# Substitutions at the interface of a nanobody with FliS

The target was FliS from Burkholderiales, a secretion chaperone for flagellin. The site was a largely helical surface that combined hydrophobic side chains, a glycine-rich stretch and several charged residues.

Target sequence: MFAPFRSQASAYGRVQVETSVSTADPHALVLMLFDGALSAIATARGALQRQDIEAKGHSIGKAVRIVEEGLRGGLNPAGGELASNLNNLYVYINGRLTHANLRNDDAALQECHDLLSGLRDAWTRMQTPQQNAA

Starting nanobody (VHH) sequence: QVQLVESGGGVVQPGRSLRLSCAASGFTFRIGAMGWYRQAPGKQRELVARIVDVIDSTNYADSVKGRFTISRDNSKNTMYLQMNSLKPEDTAVYYCAAFRVGILGPAEIYWGQGTQVTVSS

The predicted pose of the binder on its target:
Amino acid sequence: MFAPFRSQASAYGRVQVETSVSTADPHALVLMLFDGALSAIATARGALQRQDIEAKGHSIGKAVRIVEEGLRGGLNPAGGELASNLNNLYVYINGRLTHANLRNDDAALQECHDLLSGLRDAWTRMQTPQQNAA
Amino acid sequence: QVQLVESGGGVVQPGRSLRLSCAASGFTFRIGAMGWYRQAPGKQRELVARIVDVIDSTNYADSVKGRFTISRDNSKNTMYLQMNSLKPEDTAVYYCAAFRVGILGPAEIYWGQGTQVTVSS
Repeated sequence: MFAPFRSQASAYGRVQVETSVSTADPHALVLMLFDGALSAIATARGALQRQDIEAKGHSIGKAVRIVEEGLRGGLNPAGGELASNLNNLYVYINGRLTHANLRNDDAALQECHDLLSGLRDAWTRMQTPQQNAA
Repeated sequence: QVQLVESGGGVVQPGRSLRLSCAASGFTFRIGAMGWYRQAPGKQRELVARIVDVIDSTNYADSVKGRFTISRDNSKNTMYLQMNSLKPEDTAVYYCAAFRVGILGPAEIYWGQGTQVTVSS
């Protein structure tokens, strides 16, 4: 599942000098997407546990939107085979989230959370070292 | 071809309000972030406000928090900055910026031409 992102995912050298101010860091934006999706899944699991089906569905919908529009939509096609493999993984994750919503399947939610958490950890490791002067 | 066009700048007295608009064309903002930056004469460009719509996230510089509000109308592909309780230190050229998130590749940053805001008696 994990692939080295170090040479491709670093936005450090490709974000112009404007990133030297206290601005949105492209690497941090991707971390925000992962955190948002993970938080939405966690919220859905809590809602499912208390049998709040409406809240569960809303939270799963939010997770799907973040994965589809943020993580999958943000993939650069120039990332080659790795980008293609990640795209397919996000399609899989969205399918599992949709299944979990339909079937109230907590195990599917846990699976998606674990996959996204692993991807987030890999993304975090690719940021090091970072030069972002304040 | 991506274009960001700011409007709504002008000269106002301290304590008054202005609303800036940034109209985008040739760019879809579904998967990125947008923001307002400002640059006073002789100073570096600084972030004023940022919105990441897909996760309902906004962020503000401390100097404008509580006075400025960023918002976005996706149907008009337009971002806004409502600036209340303006102070002379808010005087600057204000720039709209759009960021396309780049995963496994370069992030893209697009800038508008800027609109002047002058706050003086």

Binding was never measured; all structures and outcomes described here were computed predictions. Numbering is sequential along each chain and follows no antibody scheme. Each candidate was built on and compared with the baseline, the best design at that point.

## 1. G102L

Gly102, in the binder's CDR3, only grazed FliS Gly74 and Trp123. The G102L change did not appreciably alter predicted affinity and was not kept. Leucine rested against target Asn76, and the pose shifted to bring binder Val52, Phe99 and Val101 into new contacts. The added packing evidently brought no net benefit.

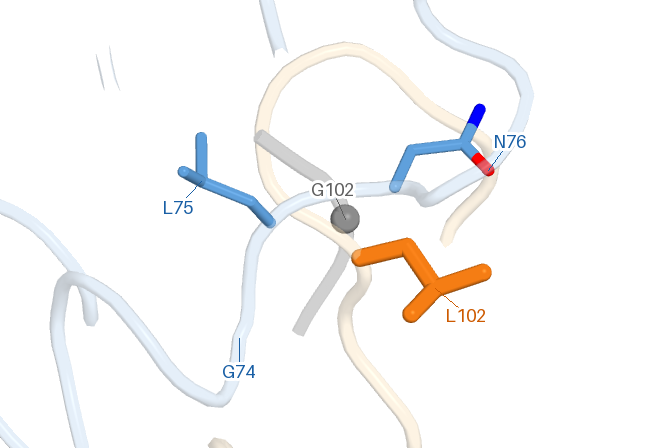
G102L, with the old side chain in gray, the new one in orange, and target Gly74, Leu75 and Asn76 in blue. Each close-up shows one of several predicted models, with close polar atoms joined by dashes; a bond that most other predictions lack is treated as absent in the text.

## 2. I55V

In the binder's CDR2, Ile55 lay against FliS Met32, Leu33 and Ile66. Introducing I55V left predicted binding intact, and the baseline stood. Valine reached the same residues in a shifted pose, while binder Val52 gained contact with target Met32. This hydrophobic patch apparently tolerated the loss of a methyl group.

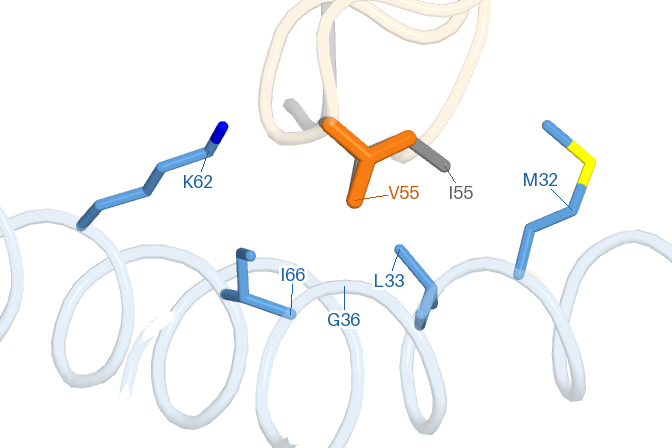
I55V among target Met32, Leu33, Gly36, Lys62 and Ile66.

## 3. I55W

I55W put a large aromatic side chain at the same position, where isoleucine met FliS Met32, Leu33 and Ile66. The substitution was notable for impairing predicted binding and was dropped. No reliable binding arrangement emerged. Since valine had been tolerated, the indole ring was probably too bulky for the space.

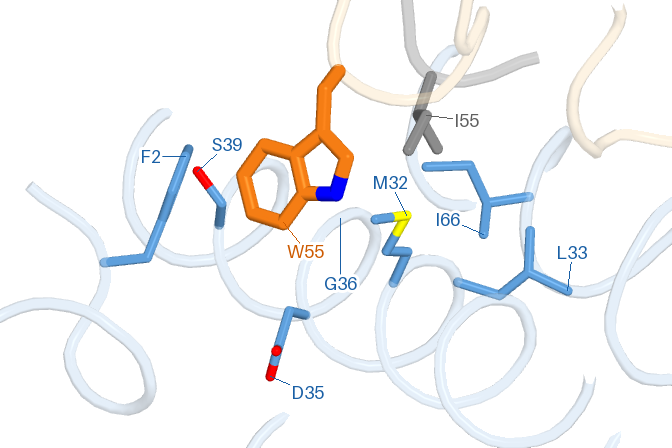
I55W with target residues including Met32, Leu33, Asp35 and Ile66.

## 4. S57R

Binder Ser57, also in CDR2, made marginal contact with FliS Met32. For S57R, the model expected binding to hold, and serine was retained. Arginine found no consistent partner, suggesting that this position lay at the edge of the interface.

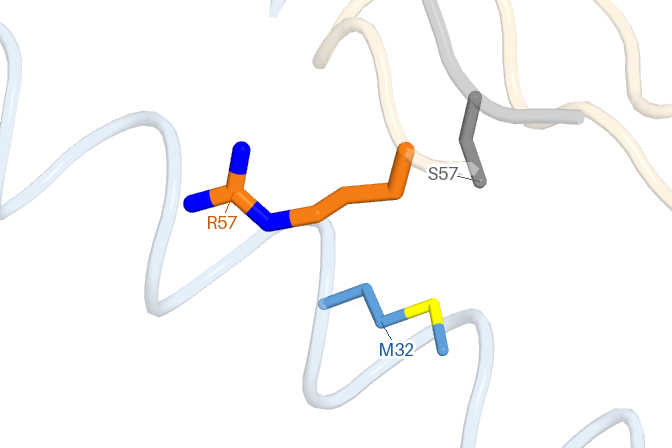
S57R shown with target Met32.

## 5. I31L and R50Y

The binder's Ile31 (CDR1) touched FliS Glu69 and Gly73, and its Arg50 (CDR2) touched FliS Met32. Together, I31L and R50Y sharply decreased predicted affinity, and neither was kept. The complex could not be modelled with confidence, so the loss could not be traced to a particular contact or substitution.

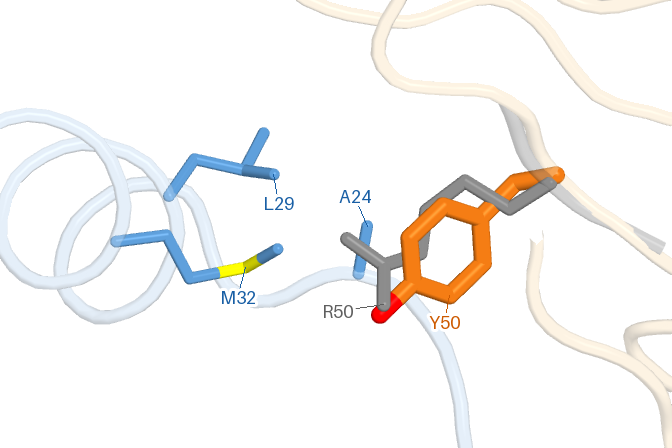
R50Y laid onto the earlier design's pose, with target Ala24, Leu29 and Met32.

## 6. V54G and L104F

Binder Val54 (CDR2) sat against FliS Arg65 and Ile66, while binder Leu104 (CDR3) met FliS Leu82, Ala83 and Leu86. Introducing V54G with L104F lowered predicted binding, and the pair was discarded. The resulting pose was uncertain. Glycine may have removed useful packing, or phenylalanine may have crowded the target helix, but the effects were not separated.

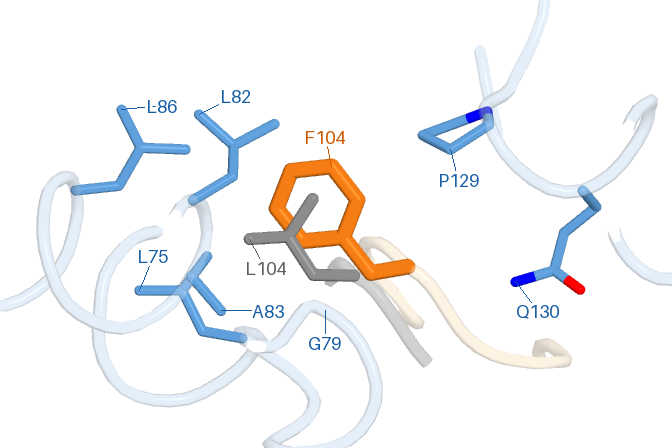
L104F with target residues including Leu75, Leu82, Ala83 and Leu86.

## 7. V54D

V54D placed a negative charge where the binder's valine had contacted FliS Arg65 and Ile66. It was instructive because it impaired predicted binding despite the nearby arginine, and it was not adopted. No dependable pose was obtained. The cost of partly burying a carboxylate may have outweighed any charge attraction.

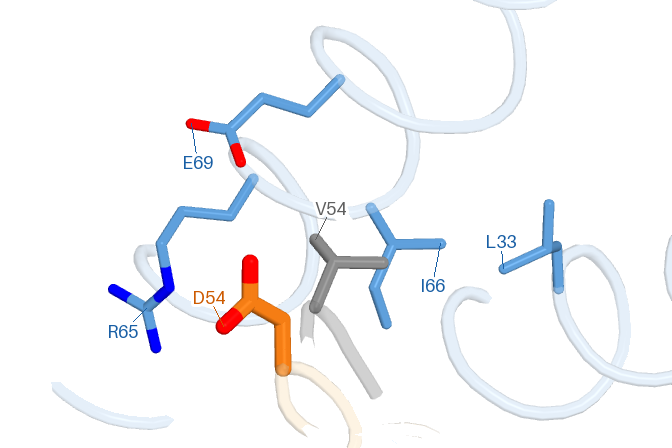
V54D with target Leu33, Arg65, Ile66 and Glu69.

## 8. R50K

R50K preserved the positive charge of binder Arg50, which leaned on FliS Met32. The model expected binding to fall, so arginine stayed. The lysine variant could not be placed reliably. Charge alone seemed insufficient, and a need for arginine's reach or flat guanidinium group would also fit the candidate containing R50Y.

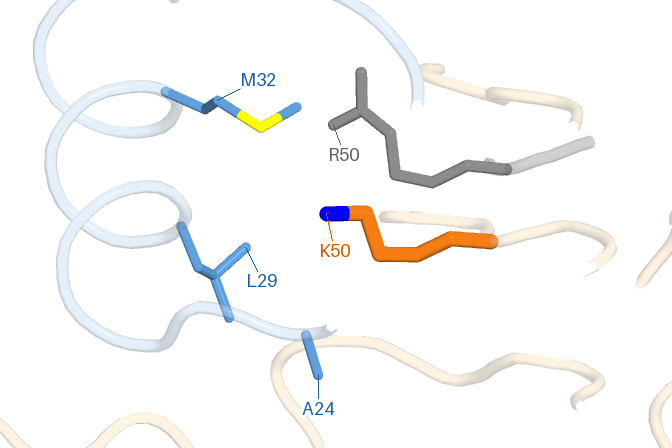
R50K with target Ala24, Leu29 and Met32.

## 9. G102Y and A107Y

In the binder's CDR3, Gly102 brushed FliS Gly74 and Trp123, and Ala107 contacted FliS Pro26. The G102Y and A107Y changes left predicted affinity essentially unaltered and were not carried forward. Tyr102 met target Asn76 and Pro77. Tyr107 lay against target Pro26, Gln130 and Gln131, with backbone hydrogen bonds to Gln130 and Asn132. The pose shifted and further contacts formed elsewhere, so a broader interface was again a poor guide to the outcome.

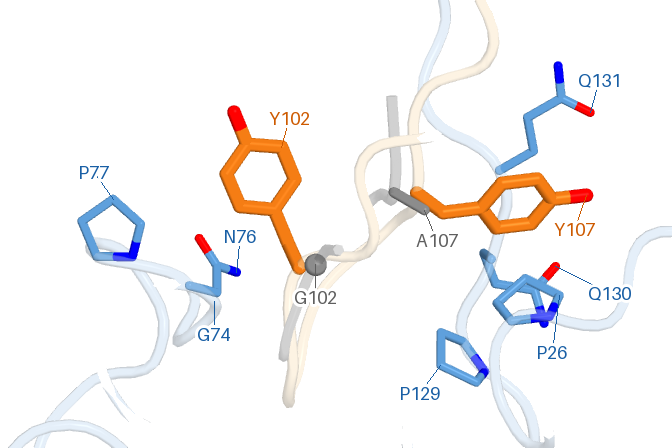
G102Y and A107Y with target residues including Pro26, Asn76, Pro77, Gln130 and Gln131.

## 10. I31S

Binder Ile31 rested on FliS Glu69 and Gly73. Introducing I31S left modelled binding about the same, and the baseline was unchanged. Serine only skimmed those residues, while a shift in pose brought binder Phe99 against target Ala24. A hydrophobic side chain at position 31 therefore appeared dispensable.

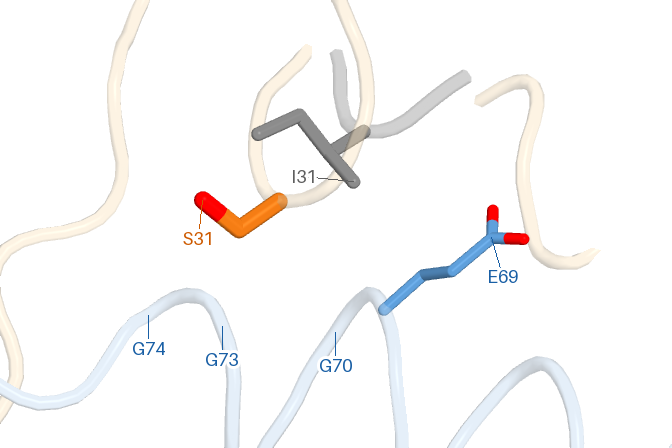
I31S with target Glu69, Gly70, Gly73 and Gly74.

## 11. R30S and F99L

Binder Arg30 (CDR1) lay against FliS Glu69 and formed a salt bridge with it, whereas binder Phe99 (CDR3) had no stable target contact. R30S with F99L merited attention because it improved predicted binding, and this candidate became the baseline. Ser30 kept only slight contact with target Glu69, Leu99 lightly touched target Ala24 and Leu29, and binder Ala33 lost its packing against Leu29. The salt bridge was apparently not essential, but the contacts did not explain the gain, and neither substitution was tested alone.

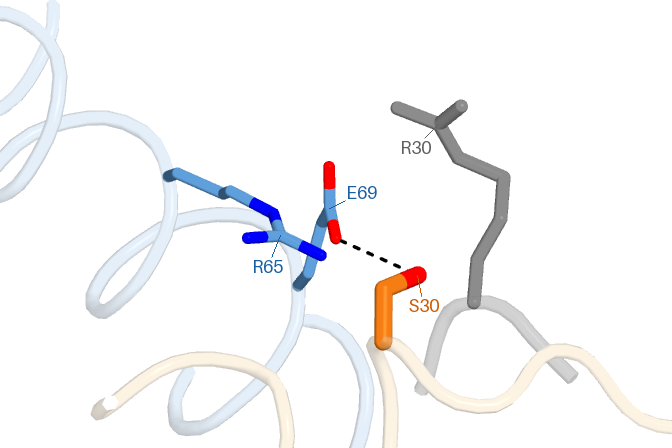
R30S with target Arg65 and Glu69.

## 12. V54W and I103Y

Binder Val54 contacted FliS Arg65 and Ile66. Binder Ile103 (CDR3) nestled among FliS Val30, Leu71, Gly74 and Leu75, with backbone hydrogen bonds to Gly74 and Asn76. Combining V54W and I103Y greatly decreased predicted affinity, and both were dropped. No trustworthy pose remained. Either aromatic ring could have overfilled a space suited to an aliphatic side chain.

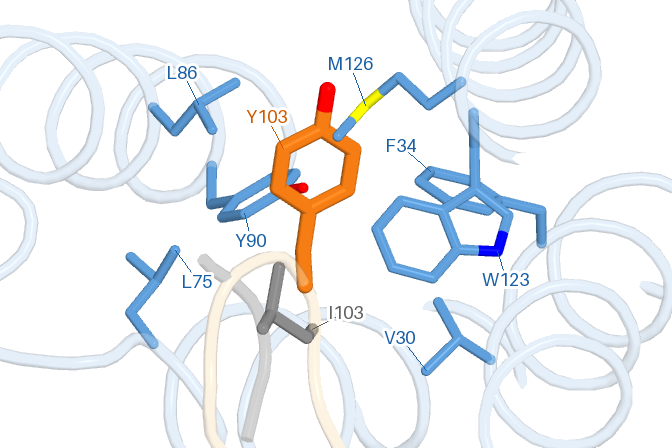
I103Y with target residues including Val30, Phe34, Leu75, Tyr90 and Trp123.

## 13. V54L

V54L lengthened the binder side chain that lay on FliS Arg65 and Ile66. Introducing it raised predicted binding substantially, and it joined R30S and F99L in the baseline. Leu54 packed against target Leu33, Arg65 and Glu69. As the pose shifted, binder Ala33 regained target Leu29, and binder Val101 moved from that residue to target Leu33 and Gly74. Leucine probably supplied extra hydrophobic reach without the charge of aspartate or the bulk of tryptophan.

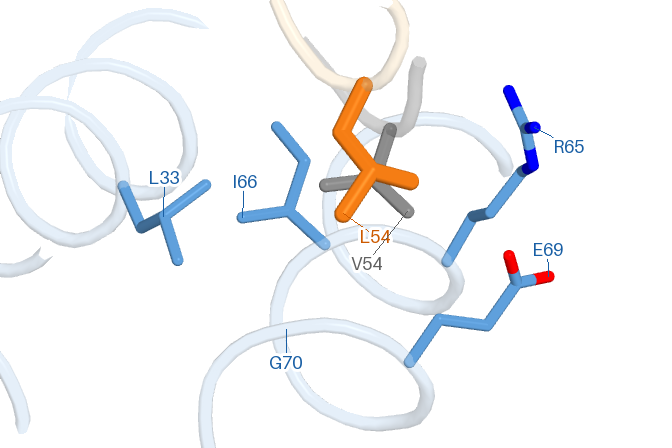
V54L with target Leu33, Arg65, Ile66, Glu69 and Gly70.

## 14. L99P and V101I

In the binder's CDR3, Leu99 now lay against FliS Ala24, Pro26 and Leu29, and Val101 against FliS Leu33 and Gly74. For L99P with V101I, the model expected binding to fall steeply, and the baseline stood. Pro99 retained only target Leu29, Ile101 met target Leu29 and Leu33, and binder Val52 lost its contact with Leu29 in the shifted pose. Proline may have distorted the base of the loop, although the larger isoleucine could also have contributed.

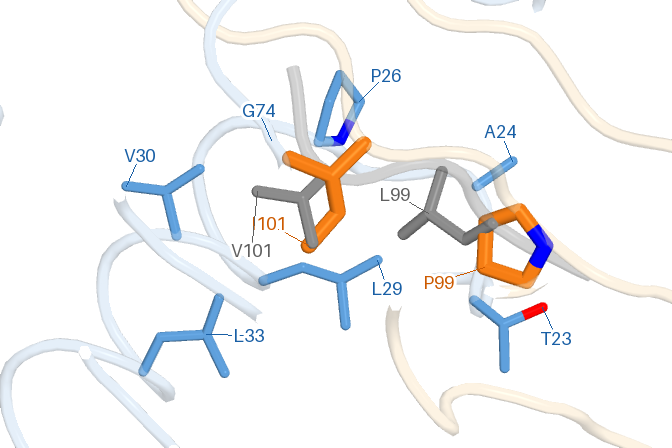
L99P and V101I with target residues including Ala24, Pro26, Leu29, Leu33 and Gly74.

## 15. V101G and I103L

V101G removed the binder side chain that touched FliS Leu33 and Gly74, and I103L rebranched the one seated among FliS Val30, Leu71, Gly74 and Leu75. The pair severely impaired predicted binding and was not kept. The pose shifted, leaving Gly101 in faint contact with target Pro26, Val30 and Gly74. Leu103 kept the earlier packing and added target Trp123, but it lost the backbone hydrogen bond to Gly74 while retaining that to Asn76. Lost valine packing, a looser loop or the missing bond could each have been responsible.

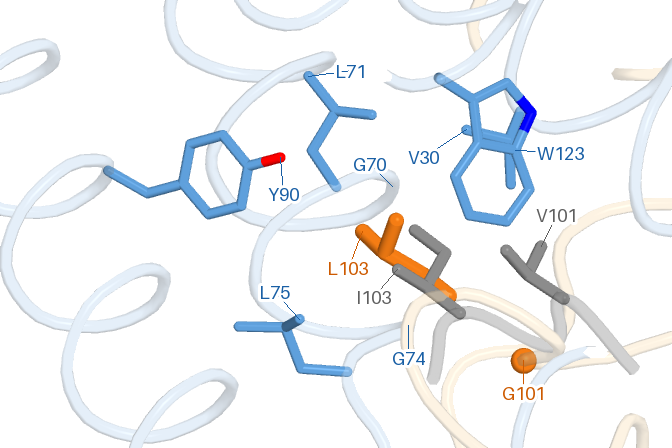
V101G and I103L with target residues including Val30, Leu71, Gly74, Leu75 and Trp123.

## Final design and target preferences

The best design was candidate 13, carrying R30S, V54L and F99L. It was predicted to bind far better than the starting nanobody, and its interface was modelled with confidence.

Final sequence: QVQLVESGGGVVQPGRSLRLSCAASGFTFSIGAMGWYRQAPGKQRELVARIVDLIDSTNYADSVKGRFTISRDNSKNTMYLQMNSLKPEDTAVYYCAALRVGILGPAEIYWGQGTQVTVSS

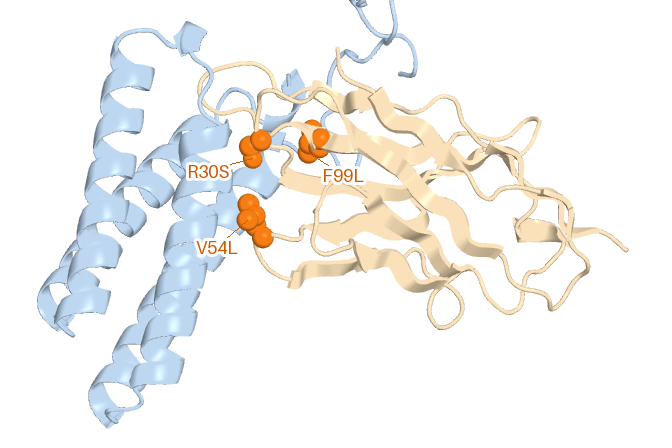
The final complex, with FliS in pale blue, the binder in pale orange, and the side chains changed by R30S, V54L and F99L as orange spheres.

The predictions favored a binder that presented medium-sized aliphatic side chains from CDR2 and CDR3. In CDR2, this meant leucine at 54 against FliS Leu33, Arg65 and Glu69, isoleucine or valine at 55 against FliS Met32 and Ile66, and arginine rather than lysine at 50. Binder Asp53 and Asp56 formed salt bridges with target Arg65 and Lys62, respectively, although neither was varied.

In CDR3, the favored arrangement placed Leu99 on FliS Ala24, Pro26 and Leu29, Val101 on FliS Leu33 and Gly74, and Leu104 on FliS Leu82 and Ala83. Binder Ile103 sat among target Val30, Leu71 and Leu75, with its backbone bonded to Gly74 and Asn76. Support for these CDR3 preferences came only from paired substitutions.

Binder positions 31, 57, 102 and 107 accepted changes without predicted benefit, and position 30 did not need a positive charge. The predictions argued against aspartate at 54 and tryptophan at 55. Less certainly, because they were tried in pairs, they also disfavored aromatic rings at 50, 54, 103 or 104, glycine at 54 or 101, and proline at 99.